# Antibody Fv against alanyl-tRNA synthetase from *Granulicella aggregans*: design notes

Target, alanyl-tRNA synthetase (possibly one domain of it): MTDTRLTFTSQVTDIRLESRSGLAARWQIALEHTLFTSASSTGTLLAIAPSGARLEVPVLGVVEEDGTVWHIVDKPLTDGTEVTGTLAEFLA
Parent antibody at the outset, VH and VL: VH: QVQLQQSGPGLVKPSQTLSLTCTVAGGSISLEEDQWSWIRQPAGKGLEWIGRIEEPPETEYNPSLKSRVTISVDTSKNQFSLRLSSVTAEDTAVYYCARQNTYEDFDIFENRVWGKGTTVTVSS VL: AIRMTQSPSSLSASVGDRVTITCQASQDTGFFDNWYQQKPGKAPKLLIYVAFSWQTGVPSRFSGSGFGTDFTFTISSLQPEDIATYYCQQYVSTPWTFGQGTKLEIK

Structure prediction before any mutation:
């Protein structure tokens, strides 16, 4: 396996609703730290429950506001959730 | 399409061991990506998770039943099984086997499959 | 074990009504909550997973929401074929546990 995408571990520190259209919703989540550093950064966040249940949530982009990086997602991840982030792009 | 075919006796005497088998059709048992579970439901009541088997062959059982339950897999027969020892009338229920795939992303359909159930009566 | 408590235990509504069922967990489950439909004599059928996602082929009138300890399942416009018992289920930790069920009837 030659996957060289950057990964990191972090924890969700805040969540806010960005928009809702019918049953579709967009959320923004803050992380304790993040490698999603540009407005066009995309990738995934993976949460794994103690039972082994997994949720992989696409990061559609980011918005920086008052020093906080908000990750745009289509599924909520609650405050305190442990995640593994994977960037869609590789650093040179 | 994966289908689960249940077999086993519908009548068991008290103190005996209940044995049920679930055969996987339309696919192969894979412990790497799937969890294989047993769930039961007494008549007119709710659902109780009995336990599961997953990779590496590792079982986890409901603490309420742990001392009496064994779940096993036979990959050569594409089957997994439930053994519940020392049964009483309180074990009378419909028993379901189930396959659970725990992937939760946009590119993979979650396909959770249940067997049709086996009604088991524990009676003298 | 995490206890799941559903409300109401039974419910009667008319075709076209909006139906809401709630489920409360005794401990934080994050978003790892399923909703099942069970018709008499049949196995449970998964409708909603991770609190708000549809299983393949589930009509859009069914929806789920919530996270943590409080979850809601909604049928936006009740249809005759929706007569069933509905169960929530947590799967954040084992033993996996189900709510006691909500029996839904059509007036």
């Amino acid at each position: 396996m030659t996957d060289t995408r950057l990964t990191f571990t972090s924890q969700v520190t805040d969540i806010r609703l960005e928009s809702r259209s019918g049953l579709a919703a967009r959320w923004q989540i803050a992380l304790e730290h993040t490698l999603f550093t540009s407005a066009s950064s995309t990738g995934t966040l993976l949460a794994i429950a103690p039972s082994g249940a997994r949720l992989e949530v696409p990061v559609l982009g980011v918005v920086e506001e008052d020093g906080t990086v908000w990750h745009i997602v289509d599924k909520p991840l609650t405050d305190g959730t442990e995640v593994t982030g994977t960037l869609a792009e590789f650093l040179a | 399409q994966v289908q689960l075919q249940q077999s086993g006796p519908g009548l068991v005497k008290p103190s005996q061991t209940l044995s049920l088998t679930c055969t996987v059709a339309g696919g192969s048992i894979s412990l790497e990506e799937d969890q294989w579970s047993w769930i039961r439901q007494p008549a007119g009541k709710g659902l109780e998770w009995i336990g599961r088997i997953e990779e590496p062959p590792e079982t986890e059982y409901n603490p309420s039943l742990k001392s009496r339950v064994t779940i096993s897999v036979d990959t050569s027969k594409n089957q997994f099984s439930l053994r519940l020892s020392s049964v009483t009338a309180e074990d009378t229920a419909v028993y379901y086997c189930a396959r659970q795939n725990t992937y939760e992303d946009f590119d993979i359909f979650e396909n959770r499959v249940w067997g049709k159930g086996t009604t088991v009566t524990v009676s003298s | 074990a995490i206890r799941m408590t559903q409300s109401p235990s039974s419910l009667s509504a008319s075709v076209g009504d909006r139906v809401t069922i709630t489920c409360q967990a005794s401990q934080d489950t994050g978003f790892f909550d399923n909703w099942y439909q069970q018709k008499p004599g049949k196995a449970p059928k998964l409708l909603i997973y991770v609190a708000f996602s549809w299983q393949t082929g589930v009509p859009s009138r069914f929806s789920g929401s919530g996270f943590g300890t409080d979850f809601t399942f909604t049928i936006s416009s009740l249809q005759p074929e929706d007569i069933a018992t509905y169960y929530c289920q947590q799967y954040v930790s084992t033993p996996w546990t189900f709510g006691q069920g909500t029996k839904l009837e059509i007036k």

All structures and outcomes here were computed, not measured at the bench, so whether any design really binds is unknown. Numbering is sequential along each chain; H: and L: mark the antibody's heavy and light chains, and target residues carry no prefix.

1. The first design carried L:Phe32→Trp, in CDR-L1. The modelled interaction got much stronger, and this design became the parent. Phe32 had packed against target Ala49, Ala53 and Leu55. Trp32 kept those contacts and added Ala47, Ile48 and Arg54, while H:Glu104 lost its packing on Arg54. The likely reason is that the larger aromatic ring covered more of this mostly nonpolar patch.

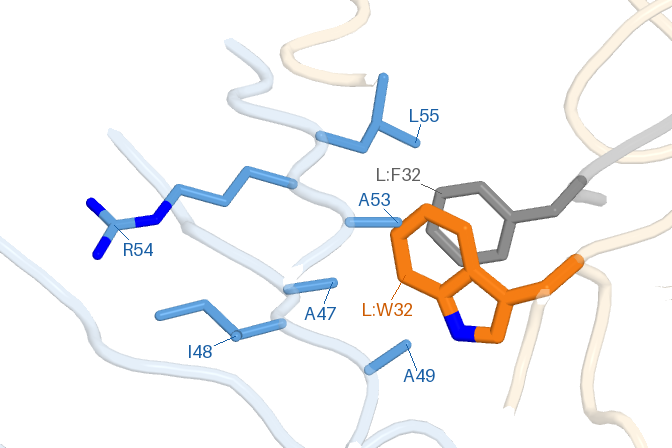
L:Phe32→Trp in close-up, with the old side chain gray, the new one orange and target Ala47, Ile48, Ala49, Ala53, Arg54 and Leu55 blue. Only one of the repeated predictions is pictured each time, with dashes for its possible hydrogen bonds; the text counts only contacts that most of the models share.

2. L:Val50→Asp/L:Phe52→Gly changed two CDR-L2 residues together. The design was predicted to impair binding severely, so the parent stayed as it was. In the parent, Val50 packed on target Leu55, and Phe52 on Lys75 and Pro76. Neither replacement could be placed with confidence. Asp put a charge where a nonpolar side chain had met leucine, and Gly removed a side chain altogether; either could have done the harm, and the pair doesn't say which.

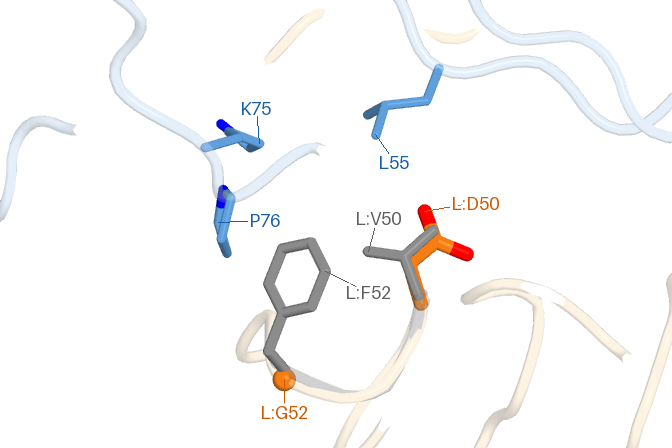
L:Val50→Asp and L:Phe52→Gly laid onto the earlier design's pose, near target Leu55, Lys75 and Pro76.

3. The next design combined H:Thr102→Tyr/H:Asp105→Leu in CDR-H3 with L:Ser93→Tyr in CDR-L3. Predicted affinity was essentially unchanged, and the parent was kept. Tyr102 held the backbone hydrogen bond with target Arg54 but lost Thr102's packing on Ala53. Leu105 replaced an acid that sat near the like-charged Glu56 and packed on that residue, while Tyr93 gained packing on Pro50. Gains and losses may have offset each other, though the combination cannot show it.

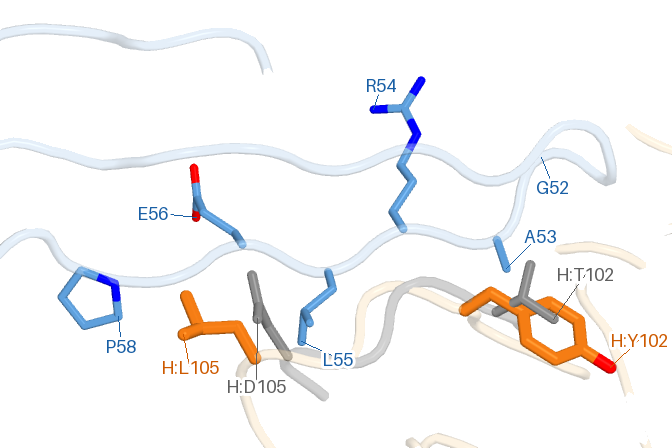
H:Thr102→Tyr and H:Asp105→Leu, with target Gly52, Ala53, Arg54, Leu55, Glu56 and Pro58.

4. H:Arg52→Ile, in CDR-H2, left the modelled interaction about as strong as before, and the parent stood. Arg52's side chain had hydrogen-bonded to the backbone of target Ser51; nonpolar Ile52 could not, and it made no steady contact. In the new model, H:Gln35 hydrogen-bonded to that same backbone and H:Thr102 packed on Gly52, which may have made up for the loss.

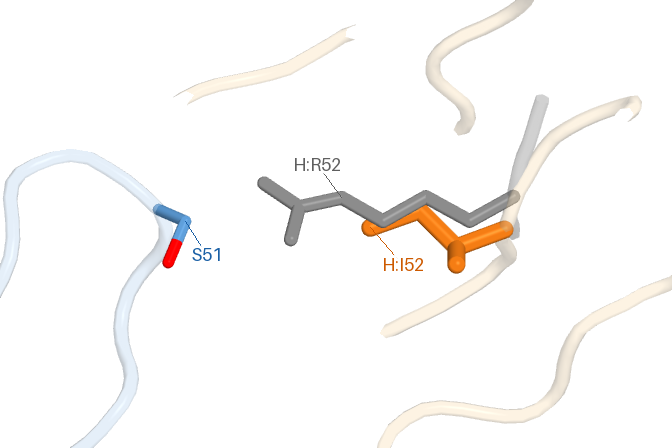
H:Arg52→Ile beside target Ser51.

5. H:Thr102→Gln/L:Trp32→Tyr paired a CDR-H3 mutation with one in CDR-L1. It was expected to be a far weaker binder, and the parent was retained. Thr102 had packed on target Ala53 and shared a backbone hydrogen bond with Arg54, while Trp32 covered the patch from Ala47 to Leu55. Neither new residue had a reliable modelled position. This design alone cannot divide the blame between them.

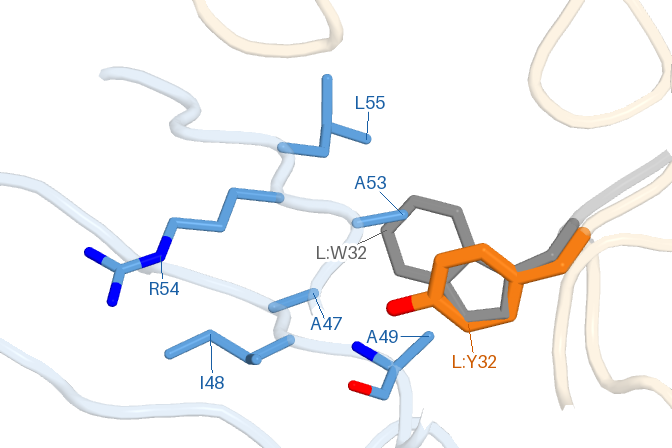
L:Trp32→Tyr laid onto the earlier design's pose, with target Ala47, Ile48, Ala49, Ala53, Arg54 and Leu55.

6. With H:Asp105→Lys/L:Val50→Leu, predicted affinity barely moved, so neither mutation was carried forward. Lys105 replaced the like charge near target Glu56 with an opposite one, yet made only a marginal contact there. Leu50 kept the packing on Leu55 and reached Lys75. H:Tyr103 also gained a hydrogen bond to Glu56, H:Phe106 packed on Pro58, and L:Tyr49 packed on Lys75. The contacts don't explain why these additions brought no net gain.

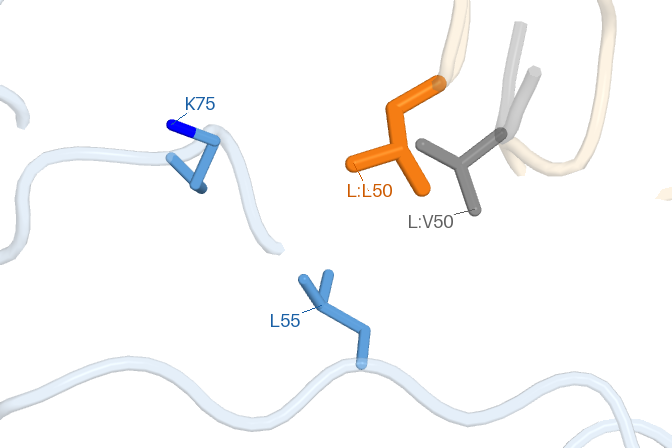
L:Val50→Leu, with target Leu55 and Lys75.

7. H:Tyr103→Phe, in CDR-H3, made no real difference to the predicted binding, and the parent remained. Both side chains packed on target Arg54. The two differ only by a hydroxyl group, which made no listed contact in the parent, so its removal probably cost little.

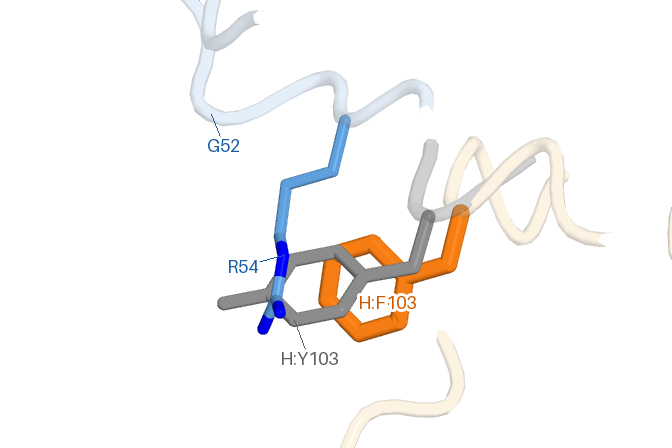
H:Tyr103→Phe, with target Gly52 and Arg54.

8. H:Asp105→Ser tested the same CDR-H3 position as Leu and Lys had, this time alone. The modelled interaction held level, and Asp105 stayed in the parent. Ser105 removed the negative charge facing target Glu56 but made only a slight contact itself, while H:Phe106 gained packing on Pro58. Relieving the like-charge contact was apparently worth little here.

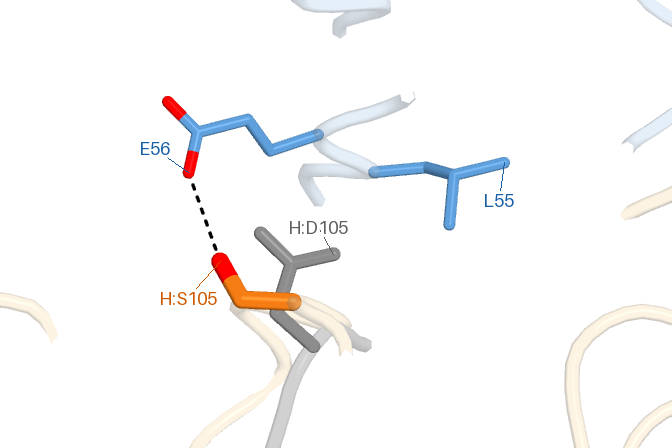
H:Asp105→Ser, with target Leu55 and Glu56.

9. L:Trp32→Tyr was then made by itself. It was predicted to impair binding badly, and Trp32 was kept. This showed that the mutation was enough to cause a large loss without any change at H:102. The broad packing of Trp32 from target Ala47 to Leu55 gave way to a side chain with no dependable placement. Tyr is smaller than Trp and carries a polar hydroxyl, both plausible handicaps against a largely nonpolar patch.

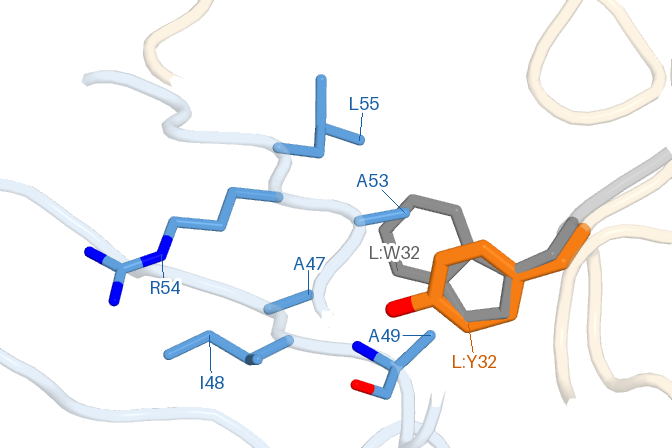
L:Trp32→Tyr alone, laid onto the earlier design's pose, with target Ala47, Ile48, Ala49, Ala53, Arg54 and Leu55.

10. H:Tyr103→Trp/H:Glu104→Asp/L:Ser93→Asp touched both CDR3 loops. The design was expected to bind about as well as the parent, which was not replaced. Trp103 still packed on target Arg54. Asp104, shorter than Glu, kept the backbone hydrogen bond with Arg54 but lost the packing on Leu55. Asp93 made only fleeting contact with Pro50 and Ser51. The main backbone link survived, which may be why little changed.

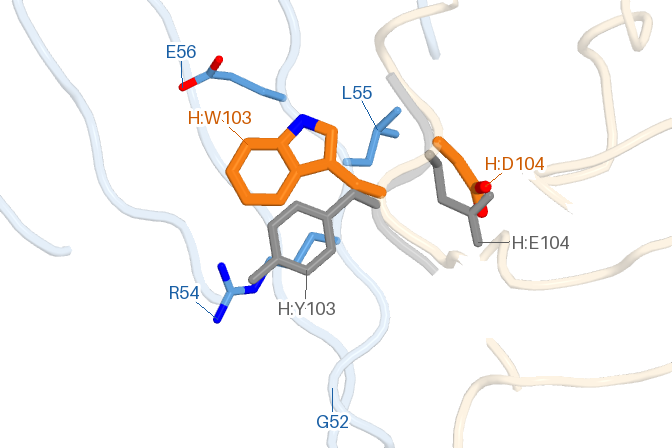
H:Tyr103→Trp and H:Glu104→Asp, with target Gly52, Arg54, Leu55 and Glu56.

11. L:Phe31→Ile, in CDR-L1, gave no meaningful shift in predicted affinity, so the parent kept Phe31. The aromatic ring had packed on target Leu55 and Leu77; the smaller Ile packed on Pro76 instead. One nonpolar contact seems to have stood in for others.

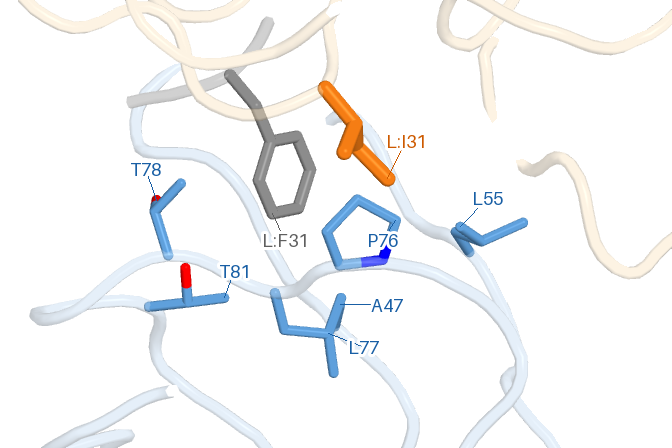
L:Phe31→Ile, with target Ala47, Leu55, Pro76, Leu77, Thr78 and Thr81.

12. The next design joined H:Thr102→Ile with L:Tyr91→Thr/L:Ser93→Pro. The modelled interaction became much weaker, and the parent was unchanged. Ile102 exchanged packing on target Ala53 for packing on Arg54 and kept its backbone hydrogen bond there. Thr91 kept the hydrogen bond from its backbone to Ser51 but lost the aromatic packing on Ala53. Pro93 still made only a glancing contact with Ser51. New contacts from H:Tyr103, L:Val92 and L:Trp96 did not rescue the design. Lost cover over Ala53 may have contributed, but the three mutations cannot be separated.

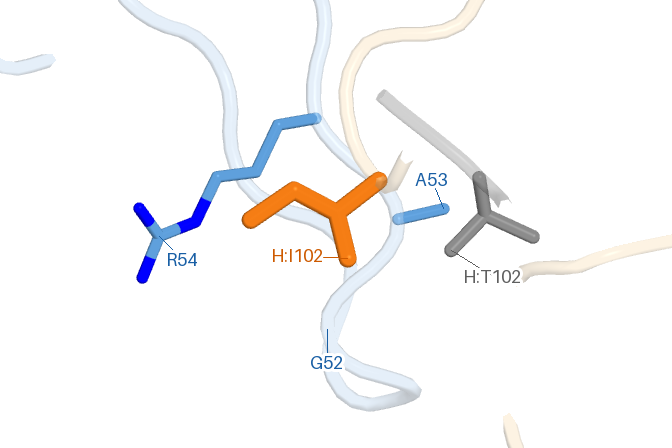
H:Thr102→Ile, with target Gly52, Ala53 and Arg54.

13. H:Arg52→Tyr returned to CDR-H2 and left predicted binding much where it was; Arg52 remained in the parent. Tyr52's side chain, like Arg52's, hydrogen-bonded to the backbone of target Ser51. H:Gln35 added another such bond, and H:Thr102 packed on Gly52. As Ile had also been tolerated, this position seems to contribute little that cannot be replaced.

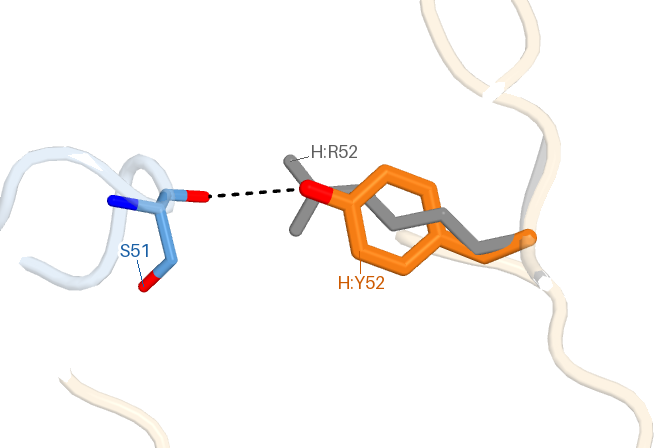
H:Arg52→Tyr beside target Ser51, with the old binder laid onto the new pose.

14. H:Tyr103→Arg placed a positive charge in CDR-H3 next to target Arg54. Even so, the expected binding strength stayed roughly level, and the parent went forward unaltered. Arg103 still packed on Arg54 despite the like charges, and that retained packing may have offset the repulsion.

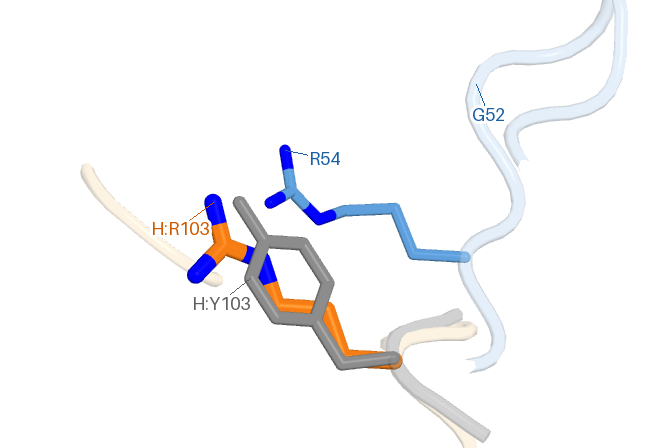
H:Tyr103→Arg, with target Gly52 and Arg54.

15. L:Gly30→Ser/L:Val92→Tyr combined a CDR-L1 mutation with one in CDR-L3. It was predicted to improve binding, and both residues entered the new parent. Ser30 made no steady target contact, as Gly30 had not. Tyr92 kept Val92's backbone hydrogen bonds to target Ser51 and added packing on Pro50. That aromatic contact is the clearest candidate for the gain, although Ser30 was never tested separately.

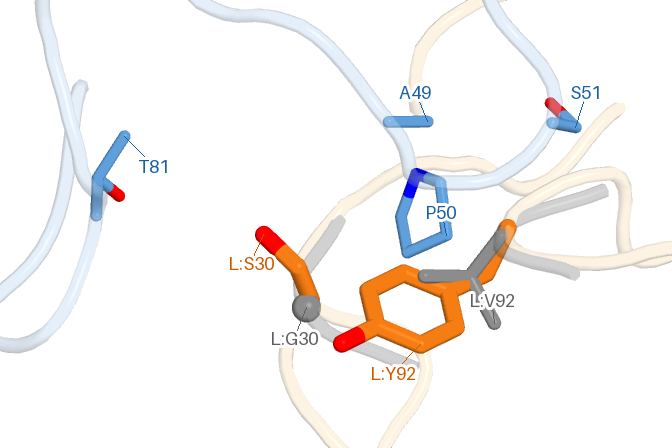
L:Gly30→Ser and L:Val92→Tyr, with target Ala49, Pro50, Ser51 and Thr81.

16. H:Tyr103→Thr/L:Ser53→Asn was expected to be a weaker binder, and the parent held its place. Tyr103 now packed on target Arg54 and Glu56, whereas the much smaller Thr103 only grazed Arg54. In CDR-L2, Ser53 had hydrogen-bonded to Lys75, and Asn53 made no steady contact. Both changes removed interactions, so the loss cannot be pinned on either one.

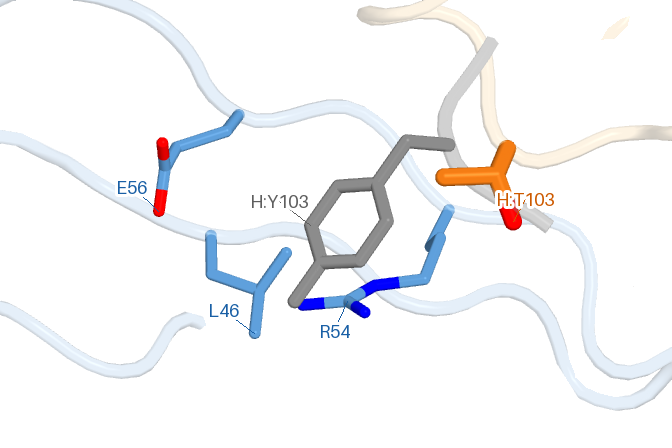
H:Tyr103→Thr, with target Leu46, Arg54 and Glu56.

17. L:Phe31→Ile/L:Phe52→Asp/L:Ser53→Leu altered CDR-L1 and CDR-L2 together. Predicted affinity was higher, and all three mutations were adopted. Ile31 gave up Phe31's contacts with target Ala47, Leu55, Leu77 and Thr81 for packing on Pro76. Asp52 replaced packing on Lys75 and Pro76 with a salt bridge to Lys75, on which Leu53 also packed. L:Asp28 and L:Ser30 gained hydrogen bonds to Thr78. Pairing opposite charges at Lys75 may have helped, but the trio was not separated.

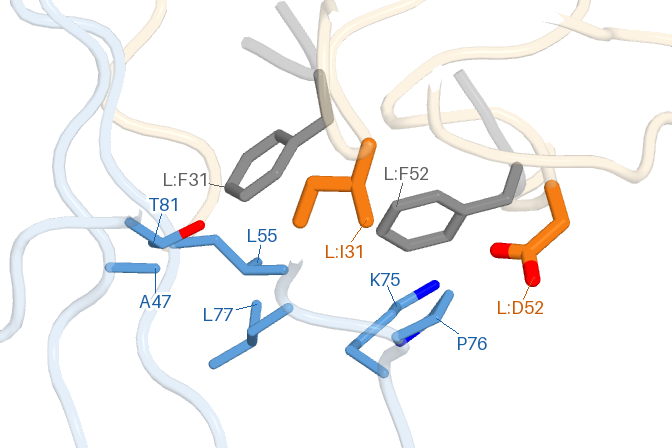
L:Phe31→Ile and L:Phe52→Asp, with target Ala47, Leu55, Lys75, Pro76, Leu77 and Thr81.

This last design was the best overall, with a predicted interaction far stronger than that of the starting antibody. It carries L:Ser30, L:Ile31, L:Trp32, L:Asp52, L:Leu53 and L:Tyr92.

Best design, VH and VL: VH: QVQLQQSGPGLVKPSQTLSLTCTVAGGSISLEEDQWSWIRQPAGKGLEWIGRIEEPPETEYNPSLKSRVTISVDTSKNQFSLRLSSVTAEDTAVYYCARQNTYEDFDIFENRVWGKGTTVTVSS VL: AIRMTQSPSSLSASVGDRVTITCQASQDTSIWDNWYQQKPGKAPKLLIYVADLWQTGVPSRFSGSGFGTDFTFTISSLQPEDIATYYCQQYYSTPWTFGQGTKLEIK

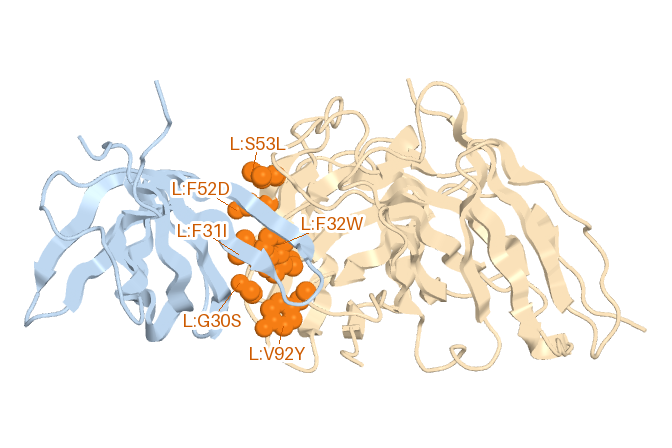
The whole final complex, with the target pale blue, the binder pale orange and the side chains that differ from the start shown as orange spheres.

## What this target wants from a binder

The predictions favor a large, nonpolar aromatic at L:32, against the patch formed by target Ala47, Ala49, Ala53 and Leu55. Trp was much better than Phe there, and changing it to Tyr was costly even on its own. In CDR-L3, they favor keeping the backbone hydrogen bonds to Ser51, with an aromatic at L:92 to reach Pro50. Keeping Tyr at L:91, over Ala53, is prudent, though its loss was tested only alongside other mutations.

Around Lys75, an acid at L:52 with a nonpolar neighbor at L:53 suits the model, with credit shared among three mutations. At L:50, Leu was tolerated; Asp is best avoided, with the caveat that it was tried only together with Gly52.

The heavy chain looks more forgiving. H:52 accepted Ile and Tyr, and H:105 accepted Leu, Lys and Ser, so neither seems a promising place to seek large gains. H:103 accepted Phe, Trp and Arg, all able to pack on Arg54; a small residue such as Thr is a riskier choice, though it was tested only in a pair.